# A minibinder against a DUF1830 domain

The target was a DUF1830 domain-containing protein from the Terrabacteria group.

Target sequence: MKLNVFNQLIVFLQKLEGQEISYSLARHRNEAVMVTVAVPGERWEIEFLSDGTVEVEKFISNGEILGESALSELLSEYREPEYLAVR

Starting binder: DEFLAEALRKLAIAVEETDDEDKIDEVLNRILFEGVLEFTDLASKAGRTHITLSDILEVFEEFAEEVKEQMDPEDYEKIMKIMDEILKEMNQ

Here is the predicted structure of the unmutated complex.
Amino acid sequence: MKLNVFNQLIVFLQKLEGQEISYSLARHRNEAVMVTVAVPGERWEIEFLSDGTVEVEKFISNGEILGESALSELLSEYREPEYLAVR
Amino acid sequence: DEFLAEALRKLAIAVEETDDEDKIDEVLNRILFEGVLEFTDLASKAGRTHITLSDILEVFEEFAEEVKEQMDPEDYEKIMKIMDEILKEMNQ
């Protein structure tokens, strides 16, 4: 019955550090702390909610390793297109 | 710091109402998690992009100093005993 969400979070973080897994904390929802974990080929978003719920989303790389030209692709997709049209 | 003042008030009420360490542990655990939420939000607003357990523990050391300054020594000792037990469980 005694669900100690703080202990759940801290124990998890200690295990990540013990395994030398890099992570960072963030808050994107009022009652949840997100732990973002990056490991080879995967990114995990783990949220610890104040009610004791743990929500996990896993992102898996498609395995493509792209070249430097991909930098231009990224930047052009997220520009405001109106600026590009004027020039 | 409005979060700190409210956290100390809740903790003081819990300690004054009972000597039941399990009840105080529950209140303290909730306060600590709420502190993580508040700190994470403030650090992000200040431009921090890398927030880890070490940062959380520094905040809790500051919280412990405020408890020491603002609560009776007997209450402080009881709270610190429970906090130390929480931290011991984490090291396991």

All structures and outcomes here were computed, so statements about binding describe the quality of a modelled interface that no experiment has tested.

## Helix 2 and the loop that follows it

In round 1, L32K+T52W ranked lower than the starting design, which remained the reference. The binder's Leu32 had rested against target Phe6, and its loop residue Thr52 against target Tyr23. The variant could not be placed reliably on the target. Lysine probably suited the aromatic ring poorly, though the bulky tryptophan could also have been responsible.

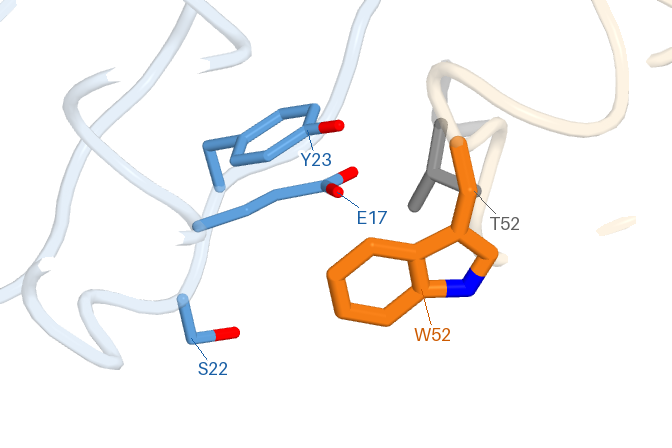
T52W beside target Glu17, Ser22 and Tyr23, with the old side chain gray, the new one orange and target residues blue. Dashes in these pictures mark polar contacts in a single prediction; the text counts only contacts that most of the models share.

Round 2 tried F33V+L37K, and predicted binding was far weaker. The binder's Phe33 had occupied a largely hydrophobic site formed by target Val5, Phe6, Val33, Phe48, Leu49 and Ser50. Its Leu37 had lain across target Arg27, Glu31, Ala32 and Val33. No dependable complex emerged, plausibly because valine left the site underfilled while lysine brought charge to its rim.

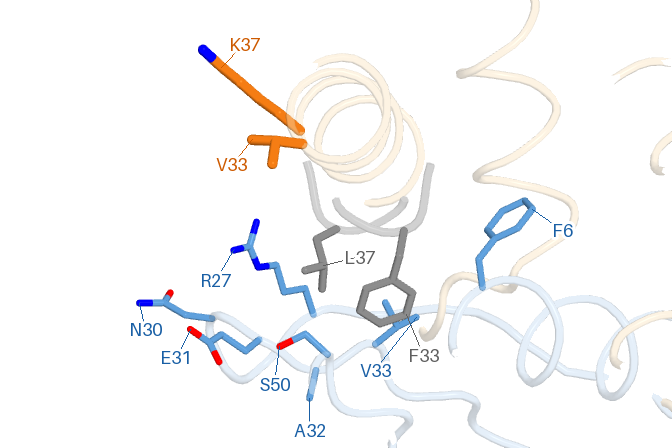
F33V+L37K overlaid on the earlier pose, near target Phe6, Arg27, Glu31 and Val33.

L37I+E89L, in round 3, was superior by the score and became the reference. The binder's Ile37 still covered target Glu31, Ala32 and Val33 but gave up the contact and backbone hydrogen bond with Arg27. In helix 4, Glu89 had hydrogen-bonded to target Asn7. Leu89 instead leaned on target Asn7 and Val11 and made a backbone hydrogen bond to Gln14. Added nonpolar contact may have helped, but neither replacement was tested alone.

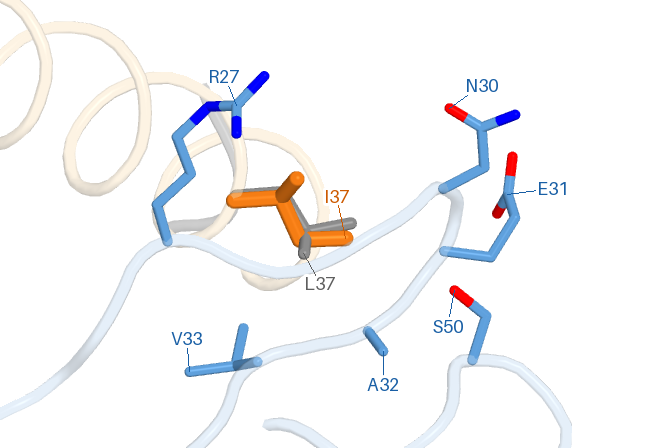
L37I among target Arg27, Glu31, Ala32 and Val33.

## The binder's helices and the surface around target Phe6

With I56M+M90P, round 4 ranked far lower. The binder's Ile56 had spanned target Phe6, Ile10 and Leu25, whereas Met56 reached only Leu25. Pro90 touched target Val11 in place of Met90's contact with Ile10 and backbone hydrogen bond to Gln14. Hydrophobic coverage of target Ile10 thus thinned, and proline, which lacks a backbone NH, may also have distorted helix 4.

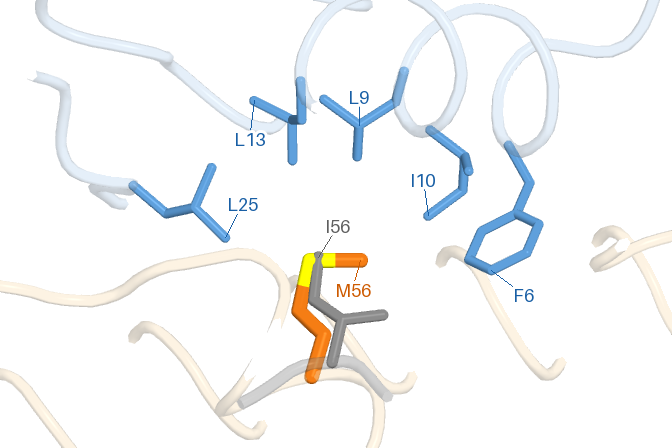
I56M near target Phe6, Ile10, Leu13 and Leu25.

Round 5 combined V36S+L53D+I86M+M90R and was greatly inferior by the score. The binder's Val36 had touched target Phe6 and Val33, its Leu53 had lain along target Ile10, Leu13, Gln14 and Glu17, and its Ile86 and Met90 had met target Phe6 and Ile10, respectively. The variant's placement was uncertain. Serine, aspartate and arginine probably made this face too polar, and Asp53 may have been repelled by target Glu17.

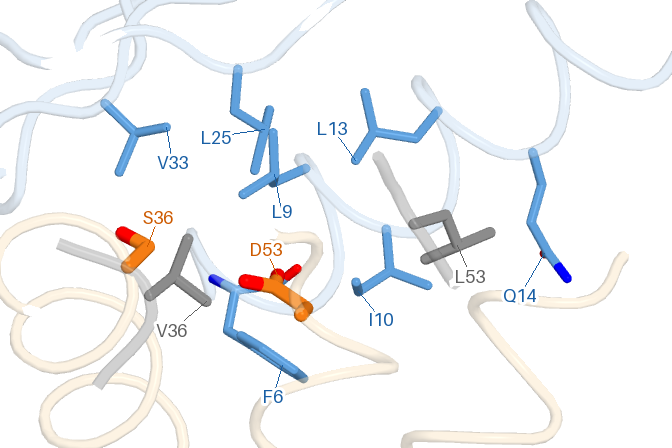
L53D+V36S overlaid on the earlier pose, near target Phe6, Ile10, Leu13 and Val33.

Predicted binding was also much weaker for L32P+I51W in round 6. The binder's Leu32 had covered target Phe6, while Ile51 had rested on target Leu25 and made backbone hydrogen bonds with Ser24 and Leu25. No trustworthy arrangement was found. Proline could have disrupted helix 2, and tryptophan could have crowded the loop off the target's strand.

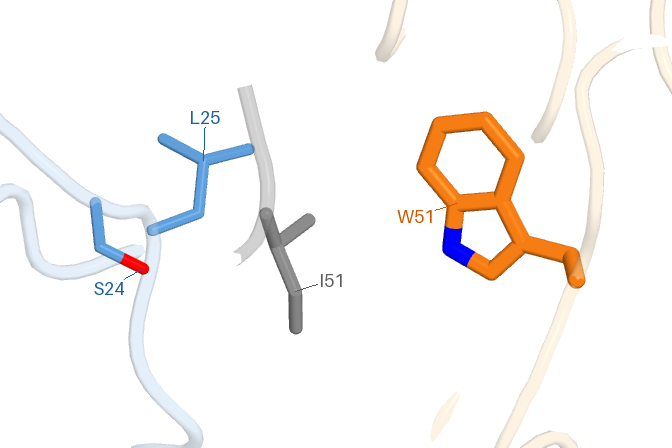
I51W overlaid on the earlier pose, beside target Ser24 and Leu25.

In round 7, I51D+T52V+I56H+M90A ranked far lower, again without a reliable complex. The binder's Ile51 and Ile56 had both shielded target Leu25, with Thr52 next to target Tyr23 and Met90 on target Ile10. Burying aspartate and histidine against a leucine likely cost hydration without supplying polar partners, although the four effects could not be separated.

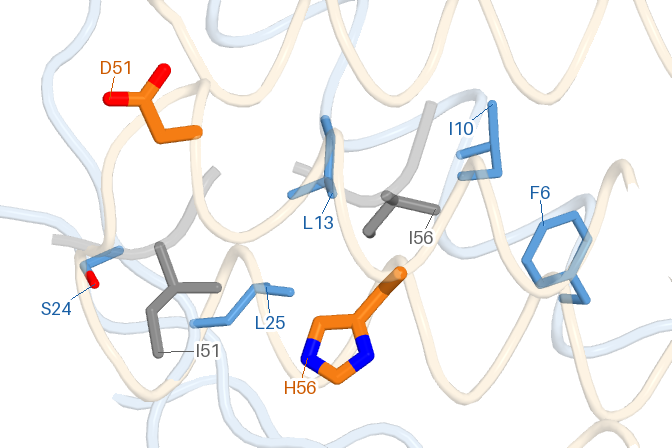
I56H+I51D overlaid on the earlier pose, near target Phe6, Ile10, Ser24 and Leu25.

## The target's N-terminal segment and its neighbors

F33E+N91H gave far weaker predicted binding in round 8, and its position on the target was unresolved. The binder's Asn91 had only grazed target Gln14, whereas Phe33 had been surrounded by target residues including Val5, Val33 and Phe48. A carboxylate in that oily site was the likelier cause.

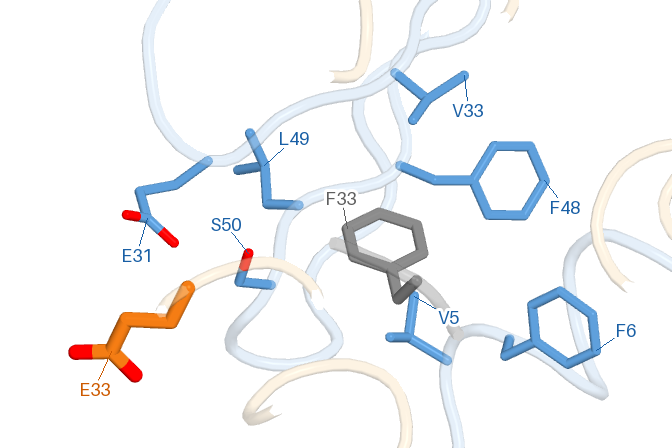
F33E overlaid on the earlier pose, among target Val5, Phe6, Val33 and Phe48.

Round 9 brought E26Q+N29G+M71F+I86M, which ranked higher and was carried forward. The binder's Gln26 met target Asn4, where Glu26 had made no lasting contact. Asn29 had hydrogen-bonded to target Asn7 and the backbone of Val5 and Phe6, while Gly29 merely brushed this segment. Met86 kept Ile86's contact with target Phe6, and position 71 stayed off the interface.

Elsewhere, the binder's Asp25 gained a backbone hydrogen bond to target Asn4, Arg30 reached target Ser50, and Phe33 reached target Leu9. Removing the side chain at 29 may have let helix 2 settle closer, but no single replacement could be credited.

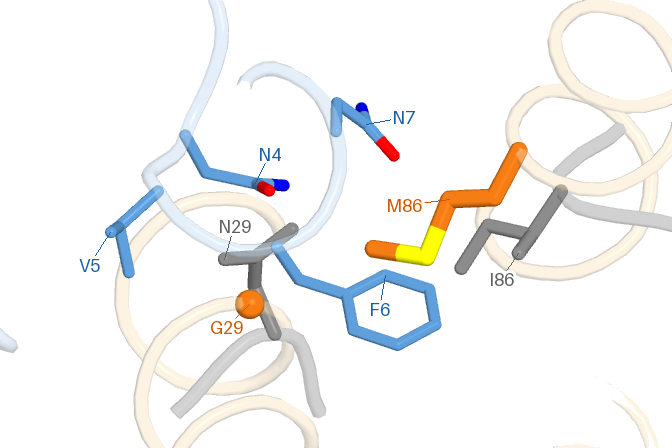
N29G+I86M beside target Asn4, Val5, Phe6 and Asn7.

L53M+M90Q, in round 10, was far inferior by the score. The binder's Met53 kept most of Leu53's partners, losing only target Glu17. Gln90 touched target Val11 instead of Ile10, and the binder's Gln26 and Arg30 lost their contacts. Uncovering target Ile10 may have mattered, but these modest shifts did not fully explain so large a drop.

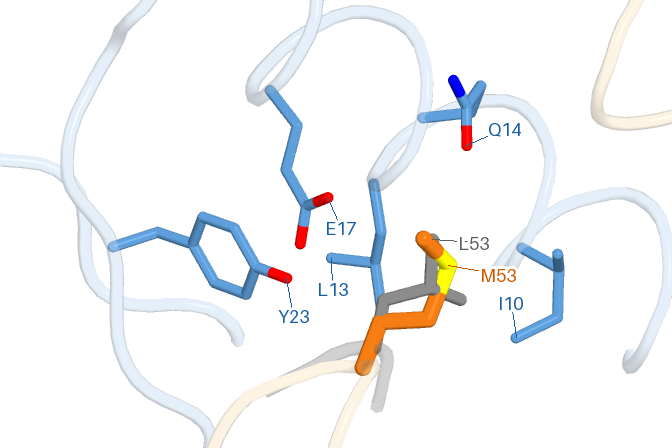
L53M against target Ile10, Leu13, Gln14, Glu17 and Tyr23.

Predicted binding was weaker with G29E+F33M in round 11. The binder's Glu29 contacted target Asn4 and Val5 and hydrogen-bonded to the Val5 backbone, yet Asp25, Gln26 and Arg30 lost the contacts gained in round 9. Met33 stayed in Phe33's site but no longer reached target Ala32, Val33 or Leu49. A flexible chain probably filled that space less well than a ring, and glutamate may have displaced the helix.

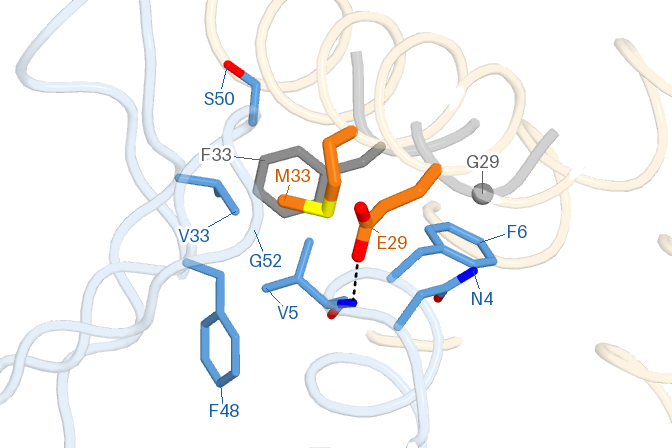
F33M+G29E near target Asn4, Val5, Phe6, Val33 and Phe48.

## The binder's C-terminal end

Round 12, L89M+Q92M, ranked about level with the reference and was not kept. The binder's Leu89 had touched target Asn7, while Met89 turned to target Leu3. Gln92 had skimmed target Gln14, and Met92 found no steady partner. Both positions appeared peripheral.

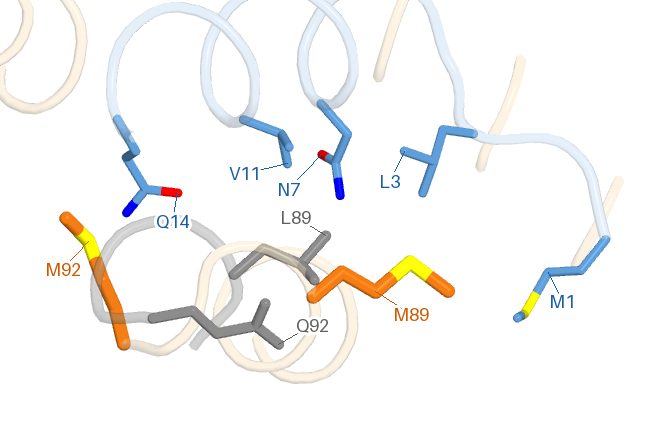
L89M+Q92M near target Leu3, Asn7, Val11 and Gln14.

L89Q+M90A likewise left predicted binding essentially unchanged in round 13, and the reference stood. The binder's Gln89 also moved to target Leu3, while Ala90 retained Met90's contact with target Ile10 and added Val11. A small nonpolar residue evidently sufficed at 90, suggesting that M90A was not the main problem in round 7.

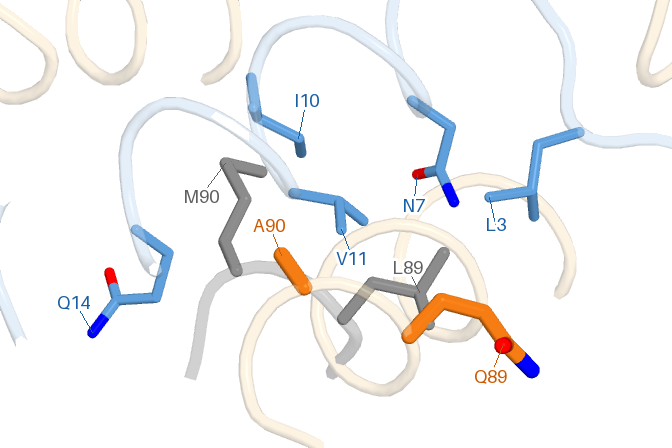
M90A+L89Q near target Leu3, Asn7, Ile10 and Val11.

## Helices 2 and 3 along the target's strands

In round 14, T40E+Q92D ranked much lower and yielded no convincing complex. The binder's Thr40 had sat against target Leu25, Ala26 and Arg27, while Gln92 had hardly participated. Despite the nearby arginine, glutamate was probably too long and charged for this close approach to the strand.

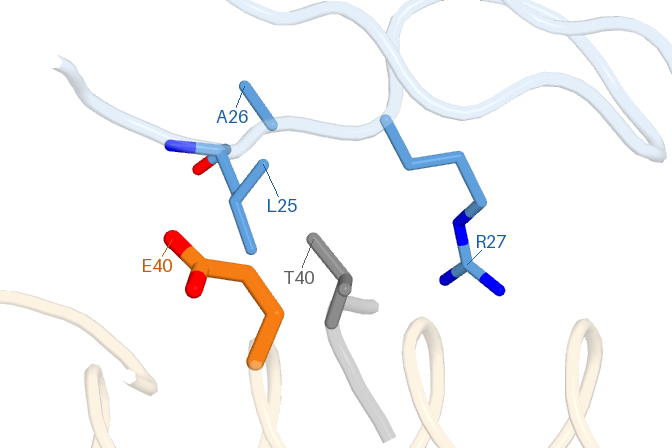
T40E beside target Leu25, Ala26 and Arg27.

I37F+L89H was comparable by the score in round 15 and was not adopted. The binder's Ile37 had touched target Arg27, Glu31, Ala32 and Val33, but Phe37 retained only Glu31. His89 met target Leu3 instead of Asn7. The contacts did not explain why the loss at 37 cost so little.

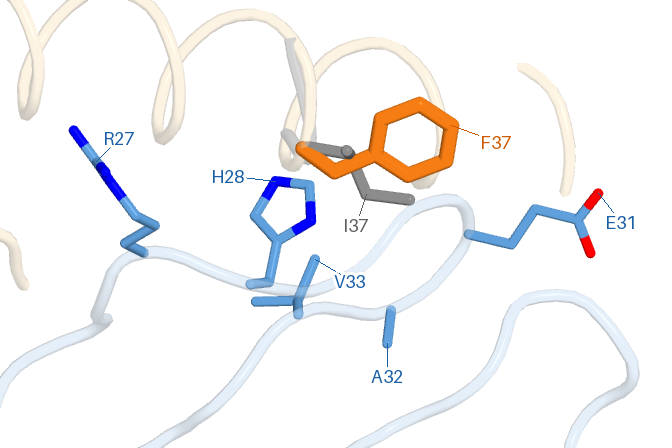
I37F near target Arg27, Glu31, Ala32 and Val33.

Round 16 introduced T40I+L53A, whose predicted binding was stronger, making it the new reference. The binder's Ile40 kept target Ala26 and exchanged Leu25 and Arg27 for Val33, a natural partner for an aliphatic side chain. Ala53 shed Leu53's side-chain contacts but made backbone hydrogen bonds to target Glu17 and Tyr23. Meanwhile, the binder's Ile56 regained target Ile10 and Met90 reached target Phe6, although Phe33 lost that ring. The smaller residue at 53 may have allowed the helices to reseat, but the gain belonged to the pair.

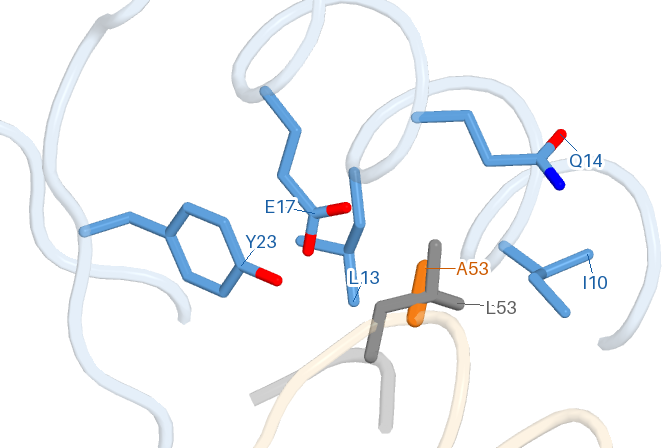
L53A near target Ile10, Leu13, Gln14, Glu17 and Tyr23.

F33H+I40E+I51L+F60Y ranked far lower in round 17. The binder's His33 hydrogen-bonded to target Ser50 and the Phe48 backbone but lost Leu9. Glu40 only brushed target Leu25 and Ala26, giving up Ile40's contact with Val33. The binder's Leu51 and Tyr60 kept their predecessors' partners, target Leu25 and Phe6, respectively. The new hydrogen bonds apparently could not repay the loss of hydrophobic burial.

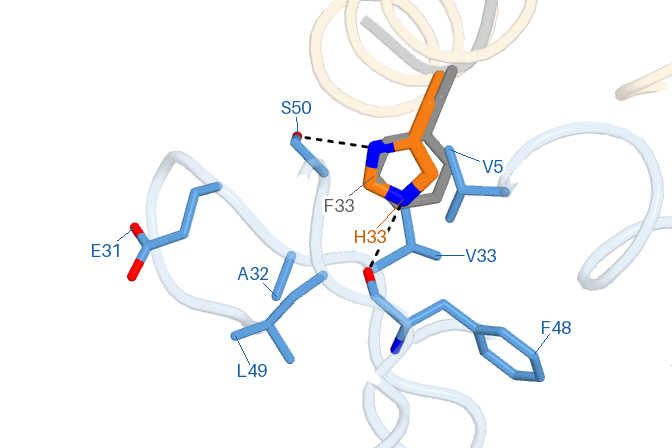
F33H among target Val5, Val33, Phe48, Leu49 and Ser50.

In round 18, D41P+I56L produced no appreciable change in rank and was not retained. The binder's Pro41 lost Asp41's salt bridge with target Arg27. Leu56 kept target Ile10 and traded Phe6 for Leu25, while the binder's His50 gained contact with target Tyr23. The salt bridge was either dispensable or offset by these gains.

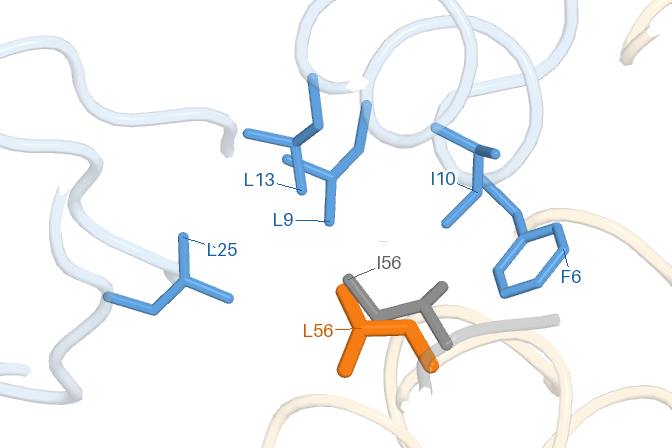
I56L near target Phe6, Leu9, Ile10 and Leu25.

## The assembled interface

The best design came from round 16 and carried E26Q+N29G+L37I+T40I+L53A+M71F+I86M+E89L. It ranked far higher than the starting binder, and its interface was predicted with confidence.

Final binder: DEFLAEALRKLAIAVEETDDEDKIDQVLGRILFEGVIEFIDLASKAGRTHITASDILEVFEEFAEEVKEQFDPEDYEKIMKIMDEMLKLMNQ

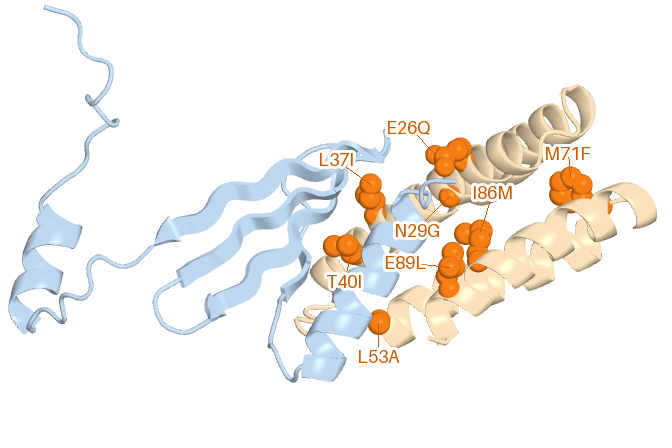
The final complex, with the target pale blue, the binder pale orange and side chains that differ from the start shown as orange spheres.

## What this target wants from a binder

The predictions favored a broad hydrophobic face. The binder's Phe33 occupied the site lined by target Val5, Leu9, Val33 and Phe48, and every variant that replaced it ranked lower. Binder Leu32, Val36, Ile56, Phe60, Met86 and Met90 surrounded target Phe6, with Ile56 and Met90 also covering Ile10. Aliphatic side chains suited binder positions 37, 40 and 51, facing the target's strands.

Small residues at binder positions 29 and 53 were favored in combination with other replacements. Polar contacts lay at the rim, where binder Asp25 and Gln26 met target Asn4 and binder Asp41 paired with target Arg27. Position 89 tolerated varied side chains, and alanine was acceptable at 90.

Since replacements always came in groups, the cautions are inferences too. The predictions argued against charge at binder positions 32, 33, 37, 40, 51 and 53, against polar residues at 36, 56 and 90, and against proline at 32 or 90. Extra hydrogen bonds were a poor exchange for nonpolar contact in the center of the interface.